Nanobody variants against a VOC domain-containing protein from Geodermatophilaceae

Target sequence: MSMLFVKLPVRDLPAARAFYQALGFRVEENSSDDGEAAVVLGDEQVLSLQTRERFAALLPGEPGDPSSAPTAVHALTAGGRAEVDDLVSRAIAAGGRPGAPAREEEASYSRSFADPDGNVWEVVWIDHVHVVN

Starting nanobody, numbered sequentially along its chain: DVQLVESGGGLVQAGGSLGLSCAASGTISSDNVMGWYRQAPGKQREMVATSTSGGKTYYADSAKGRFTISRDNAKNTVYLQMNSLKPEDTAVYYCNYIPRKKYGPGPAYWGQGTQVTVSS

Folding the sequences together gives this model.
Amino acid sequence: MSMLFVKLPVRDLPAARAFYQALGFRVEENSSDDGEAAVVLGDEQVLSLQTRERFAALLPGEPGDPSSAPTAVHALTAGGRAEVDDLVSRAIAAGGRPGAPAREEEASYSRSFADPDGNVWEVVWIDHVHVVN
Amino acid sequence: DVQLVESGGGLVQAGGSLGLSCAASGTISSDNVMGWYRQAPGKQREMVATSTSGGKTYYADSAKGRFTISRDNAKNTVYLQMNSLKPEDTAVYYCNYIPRKKYGPGPAYWGQGTQVTVSS
């Protein structure tokens, strides 16, 4: 089994939970506590939202501040342009910030946002991809 | 498909109260989030309060202590009790429904909105 866990620091865990729930993600309550919320991204992909104190325990030093110096952009695929726009607009309504301007290319459409803590997301629709069952 | 019917908006004096309700019908998942968002003229839509079907709630800072979200899962209905209203609360209030998918983000369904106007 190959699972991916992405751990991100958040300043206000209840607010961060509400943000990702407003995007429609499920929070796995059995894998969550006062220091961590497990947001289910996919069958084998989990976003672990962690308080800064919990996150710091994984580091030799202090956690960085994604709002001033992001080091990663996390990407999600969507089923079409309307879904890209819908997800980004909901993120902003839930307390996120708009990211880079929309990018429209021949066979793709993408937009981005930052969550309230500055963690950057991109939402991408790719026209040519057909996933085999 | 899901349809949302909002009610309860209107004109009220500052310091007053209003109760909003929103009934969801159609194919309703047992695992969902319902909530209230608002959009004032010239501003972006913003979250006010949300409630999961499991009973967890969230309030934006502007709503804490004044607004109470509740829901009746048997009727697939969410309520927003708004107390101590301020002119800054003037907006169109939208109900939303989000089925939580097993994986990935879920689609959002929105009501048509109900106007709340708070006069000073």

All structures and effects described here are computed predictions, and none has been checked by experiment.

1. What do D31R in CDR1 and I98V and R100K in CDR3 do to the starting nanobody, the first reference?

Result: The variant is predicted to bind worse. It has no reliable pose, so only the old contacts offer clues. Valine may shorten the reach of binder I98 toward target A22, and arginine at 31 puts a positive charge near target R26.

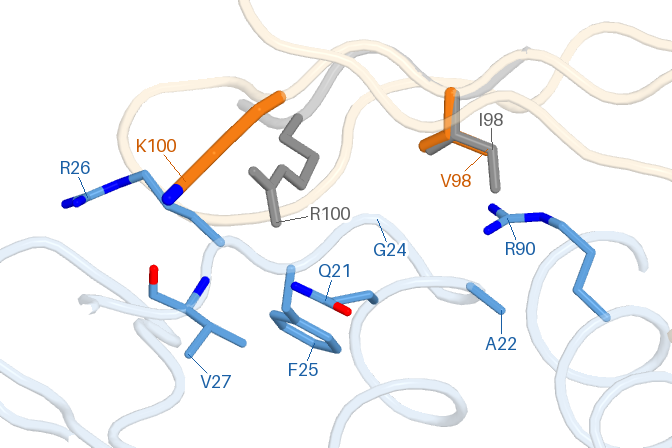
R100K and I98V overlaid on the reference pose near target A22, G24 and R26, with old side chains gray, new ones orange and target residues blue. Each close-up shows one of several predicted models, with close polar atoms joined by dashes; the text counts only contacts that most of the models share.

2. How does the binder respond to T52V and Y58V in CDR2 with G104N in CDR3?

Result: These changes are expected to reduce affinity, and the model cannot place the variant with confidence. In the reference, Y58 rests on target helix residues A15 and A18, while G104 makes a backbone hydrogen bond with target L41. Asparagine might not suit that backbone shape.

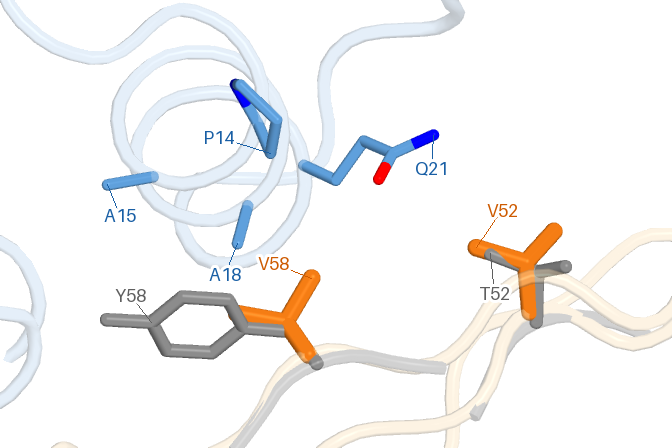
Y58V and T52V overlaid on the reference pose beside target A15, A18 and Q21.

3. What follows from R100Y, G104I and P105Y, all in CDR3?

Result: The combination is predicted to be damaging. No dependable structure emerges, but the original P105 sits against target F25 and L87. Bulky replacements for it and its glycine neighbor could crowd this spot or reshape the loop.

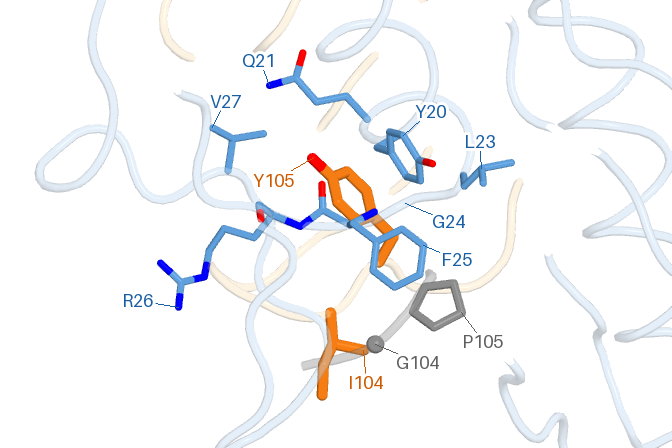
P105Y and G104I overlaid on the reference pose near target L23, G24 and F25.

4. What about Y103W with P105F?

Result: Weaker binding is predicted, with an uncertain pose. Binder Y103 lies along target V40, G42 and D43 and hydrogen-bonds to D43. Tryptophan lacks its hydroxyl, and phenylalanine gives up the rigidity of P105, so either change could contribute.

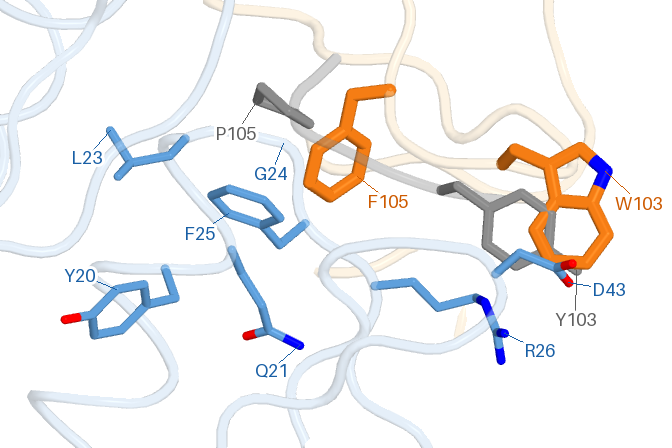
P105F and Y103W overlaid on the reference pose near target F25 and D43.

5. How do K56R, I98Q and A108W affect binding?

Result: They are expected to reduce affinity, and the variant's placement is unresolved. Arginine at 56 keeps a positive charge near target R17, glutamine brings a polar group toward target A22, and tryptophan needs far more room than alanine beside target R90. The starting design remains the reference.

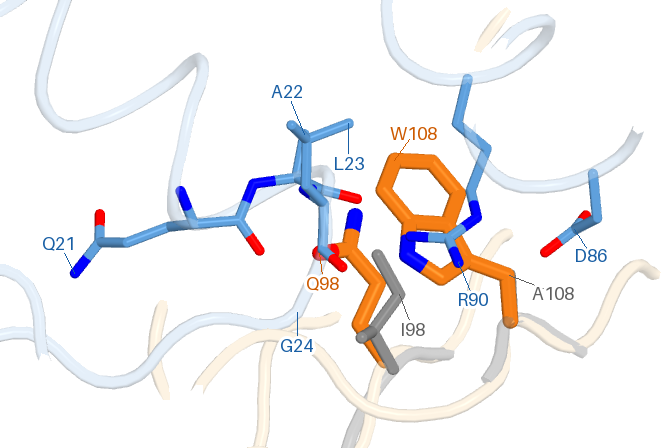
A108W and I98Q overlaid on the reference pose beside target A22 and R90.

6. What is the effect of G55R and Y58L in CDR2 with R100Q and K102R in CDR3?

Result: This variant is predicted to bind far better and becomes the reference. Where R100 only grazed the target, Q100 lies against target G24 and hydrogen-bonds to F25 and R26. Binder R102 forms a salt bridge with target D43, L58 shifts the helix contact to A18 and A22, and R55 makes no lasting contact. Binder D31 and K101 also engage target R26, though G104 loses its bond to L41. A closer fit along the target's G24–R26 loop plausibly helps, but no single change can be credited.

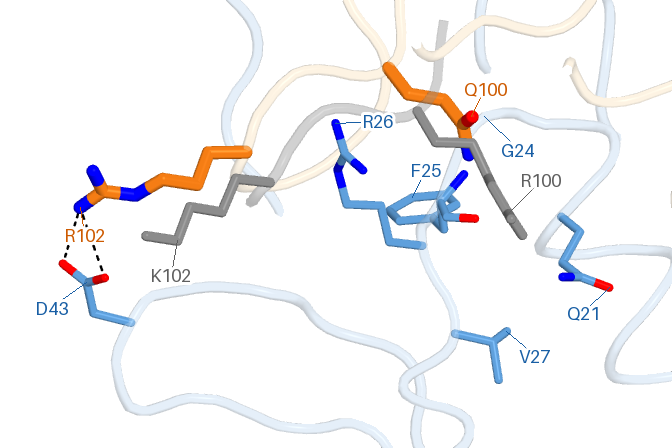
R100Q and K102R with target G24, F25, R26 and D43.

7. What happens with T52V and N96T?

Result: A large drop in affinity is predicted, with no trustworthy pose. Binder T52 and N96 only brush target Q21 and R90, respectively, so their contacts do not explain the loss.

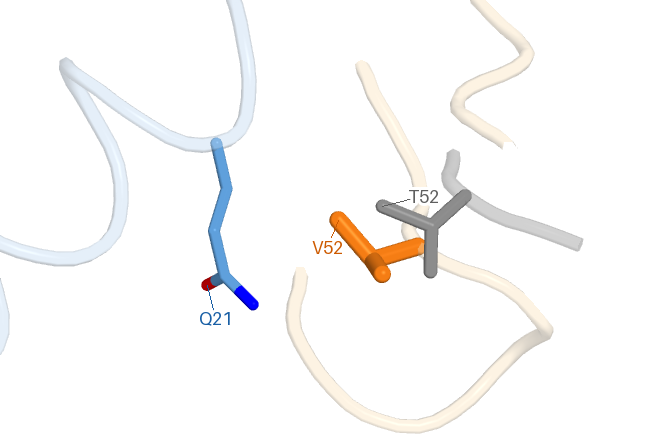
T52V beside target Q21.

8. How does the pair D31P and Y103E fare?

Result: It is predicted to be highly damaging, and the complex cannot be modelled reliably. Proline cannot keep the salt bridge from binder D31 to target R26. Glutamate replaces a hydrogen-bond partner of target D43 with a like charge, which probably repels it.

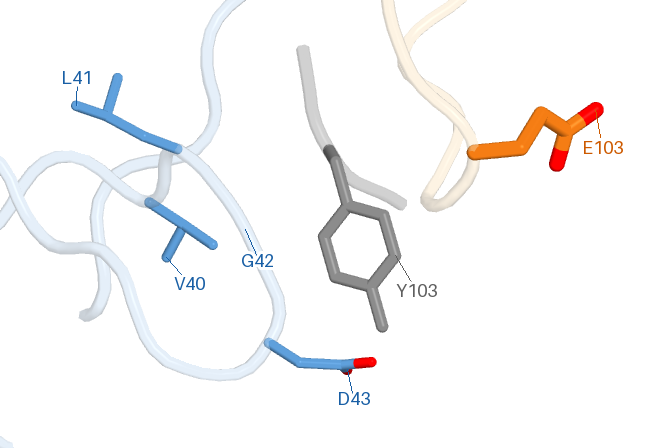
Y103E overlaid on the reference pose beside target G42 and D43.

9. What comes of T50I in CDR2 and G106S in CDR3?

Result: The variant is predicted to bind worse. S106 adds hydrogen bonds to target G24 and R90, and I50 contacts target A18 where threonine met A22. However, binder D31 loses its salt bridge with R26 and V33 leaves A22, which may outweigh the new bonds.

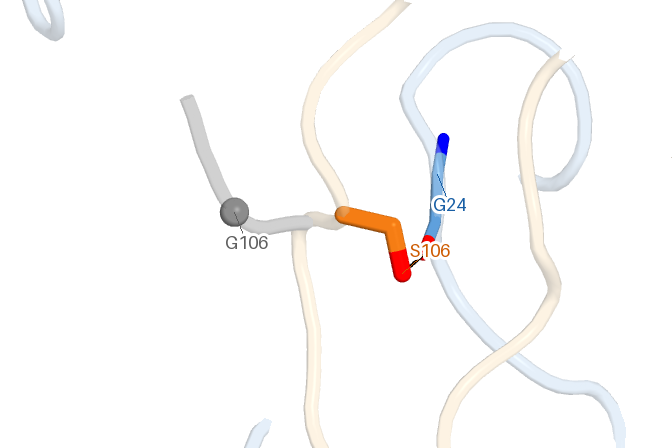
G106S beside target G24.

10. What do T57V, L58N and Y103R do together?

Result: They are expected to enhance affinity, and all are carried forward. R103 replaces tyrosine's hydrogen bond to target D43 with a salt bridge, a natural match for that acidic residue. N58 keeps only the contact with target A18, and V57 has no regular partner. Binder I98 also regains target A22, so the charge pair may be only part of the explanation.

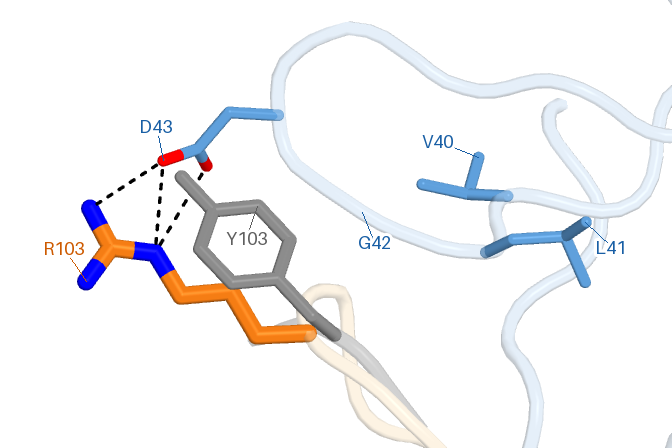
Y103R with target V40, L41, G42 and D43.

11. What is the outcome of N58Y, I98T and R103K?

Result: Binding is predicted to improve, making this the reference. The restored Y58 spreads over target P14, A15 and A18, and K103 preserves the salt bridge to D43. T98 touches A22 more lightly than isoleucine did, while binder M47 recovers target A94. Broader coverage of the helices may account for the gain.

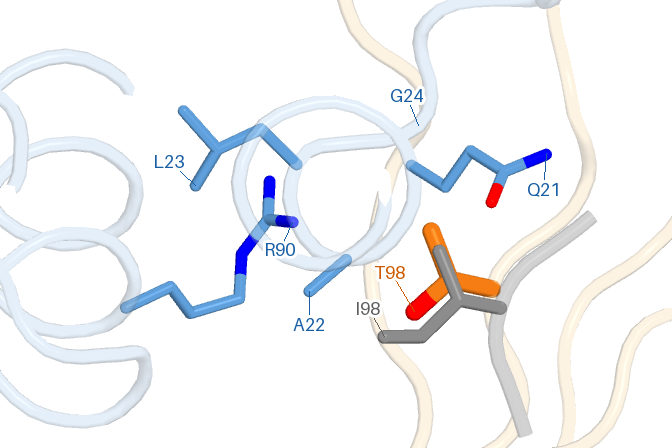
I98T near target Q21, A22, G24 and R90.

12. How do Y58G and R102S compare with the reference?

Result: They are predicted to be tolerated, with affinity about the same, and are not kept. Glycine gives up the ring's helix contacts, but binder Y37 and T50 pick up hydrogen bonds to target A22 and Q21. S102 hydrogen-bonds to target D43, whereas arginine bonded to the G42 backbone and lay near the like-charged R26. These gains and losses may cancel.

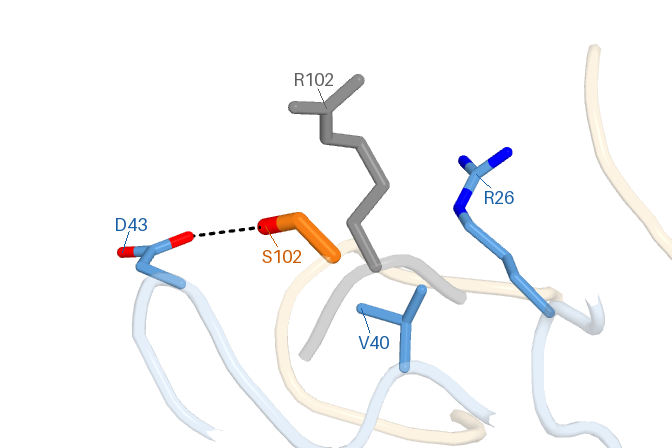
R102S with target R26, V40 and D43.

13. What happens when T98S is paired with K103S?

Result: The variant is predicted to bind much worse. S103 loses lysine's salt bridge to target D43, and S98 only skims Q21 and A22. The binder moves, breaking the D31 salt bridge to target R26 and the hold of framework Y37 and M47 on target A93. The shorter side chains may anchor CDR3 too loosely.

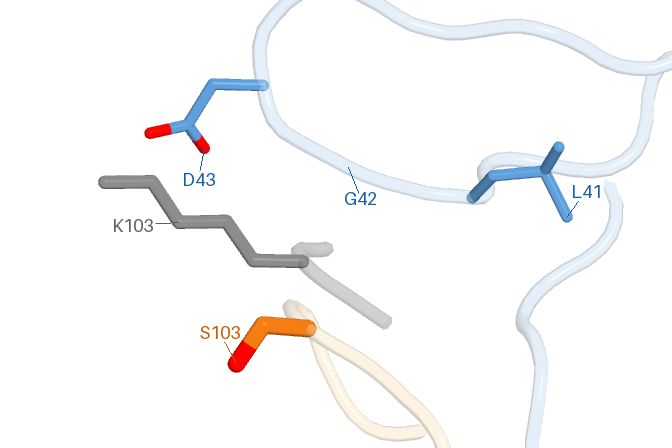
K103S near target L41, G42 and D43.

14. What is the effect of T98I with P99E?

Result: The pair is predicted to be advantageous and enters the reference. I98 again sits against target A22, a nonpolar match that may explain the gain. E99, like proline, hardly meets target G24, though it could alter the loop's flexibility. The gain comes even as binder G106 loses a backbone bond to target L23 and W110 leaves R90.

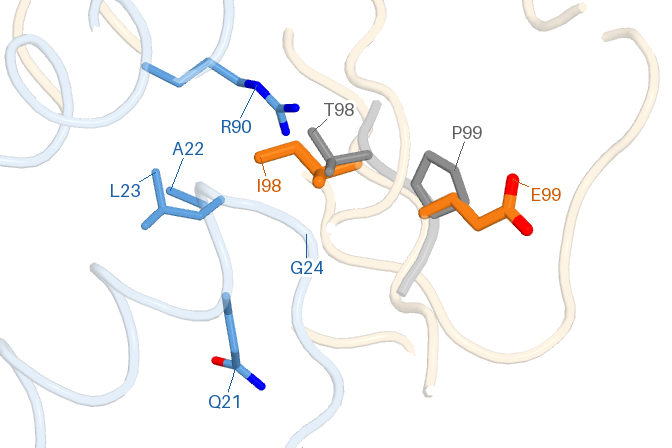
T98I and P99E near target A22, G24 and R90.

15. How does the binder fare with G54S, K101Y and R102K?

Result: Reduced affinity is expected. Y101 lacks the backbone hydrogen bonds that K101 made with target G24 and R26. K102 bonds to R26 but loses arginine's salt bridge to E28 and backbone bond to G42, while S54 stays clear of the target. The pose shifts and the framework releases target A93, perhaps because CDR3 no longer aligns with the target loop.

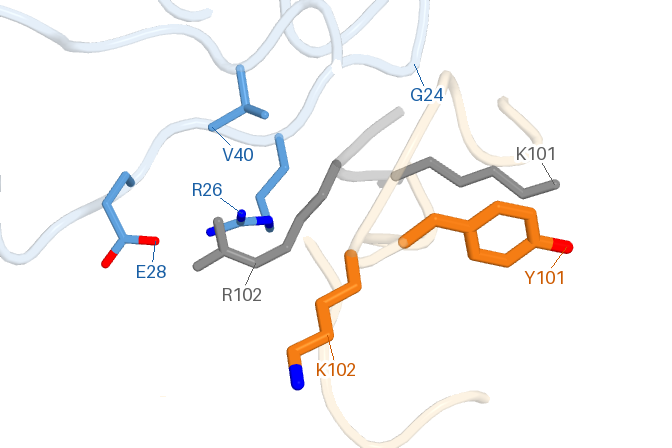
R102K and K101Y with target G24, R26 and E28.

16. What do T52G and I98R bring?

Result: They are predicted to be severely damaging, leaving no credible pose. Arginine would put a long, charged chain where isoleucine meets target A22, not far from the positive R90. Removing the T52 side chain, which lightly touches target Q21, could also matter.

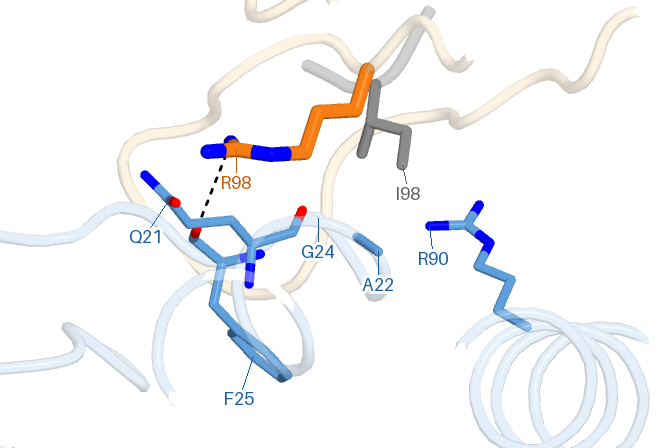
I98R near target A22, G24 and R90.

17. What follows from P107D and A108P?

Result: The variant is predicted to bind worse. D107 forms a salt bridge with target R90, which proline merely brushed, and P108 adds target A22 to alanine's R90 contact. Yet the binder shifts, and Y37 and M47 lose target A93. The local gains seem not to repay that displacement.

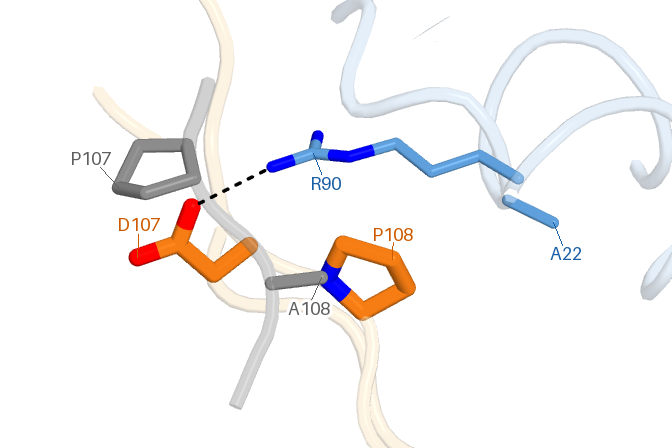
A108P and P107D with target A22 and R90.

18. How do Q100Y and K101P affect the complex?

Result: They are expected to reduce affinity sharply. Y100 still reaches target Q21, F25 and R26 but loses G24. P101 has no backbone NH to donate, and the bonds from K101 to G24 and R26 disappear. The pose moves and the A93 contacts are lost, suggesting that this backbone pairing helps position the whole binder.

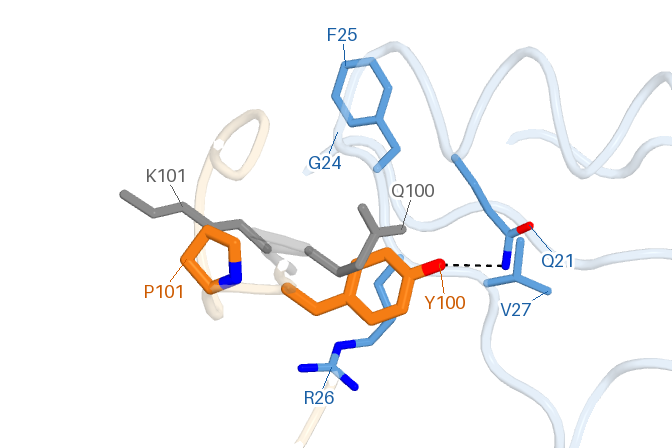
Q100Y and K101P with target Q21, G24, F25 and R26.

The best design is variant 14. It differs from the start by G55R, T57V, P99E, R100Q, K102R and Y103K, has a confidently modelled interface and is predicted to bind far better.

Final sequence: DVQLVESGGGLVQAGGSLGLSCAASGTISSDNVMGWYRQAPGKQREMVATSTSGRKVYYADSAKGRFTISRDNAKNTVYLQMNSLKPEDTAVYYCNYIEQKRKGPGPAYWGQGTQVTVSS

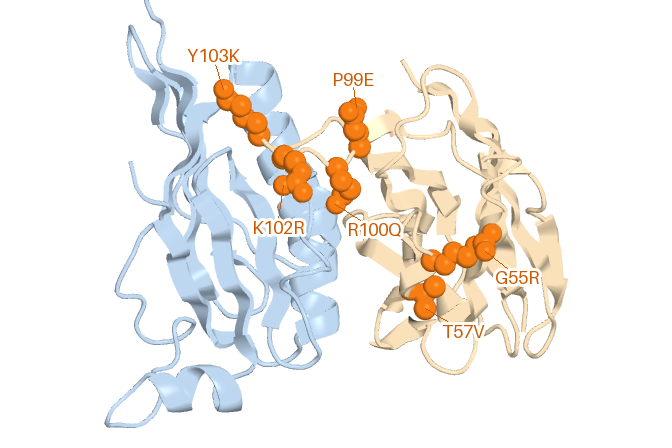
The final complex, with the target pale blue, the binder pale orange and side chains that differ from the start as orange spheres.

For this target, the predictions favor a CDR3 that follows the G24–R26 loop, with glutamine at binder position 100 and a backbone at 101 free to hydrogen-bond. They favor lysine or arginine at 103 near target D43, although the final model shows contact there without a salt bridge, and aspartate at 31 opposite target R26. Binder R102 reaches target E28, but serine is tolerated in one combination.

Against the target's helices, the favored design has isoleucine at 98 on A22 and a more replaceable tyrosine at 58 over P14, A15 and A18. Framework Y37 and M47 hold target A93, while the compact G104, P105, G106 and A108 meet target L41, F25, L87, G24 and R90.

The predictions disfavor variants with bulky residues at 104 or 105, arginine at 98, glutamate or serine at 103, proline or tyrosine at 101, or a replacement for T52. Each was tried only alongside other changes, so individual blame is uncertain. They also argue against adding a hydrogen bond or salt bridge at the cost of the existing contacts with target R26 or A93.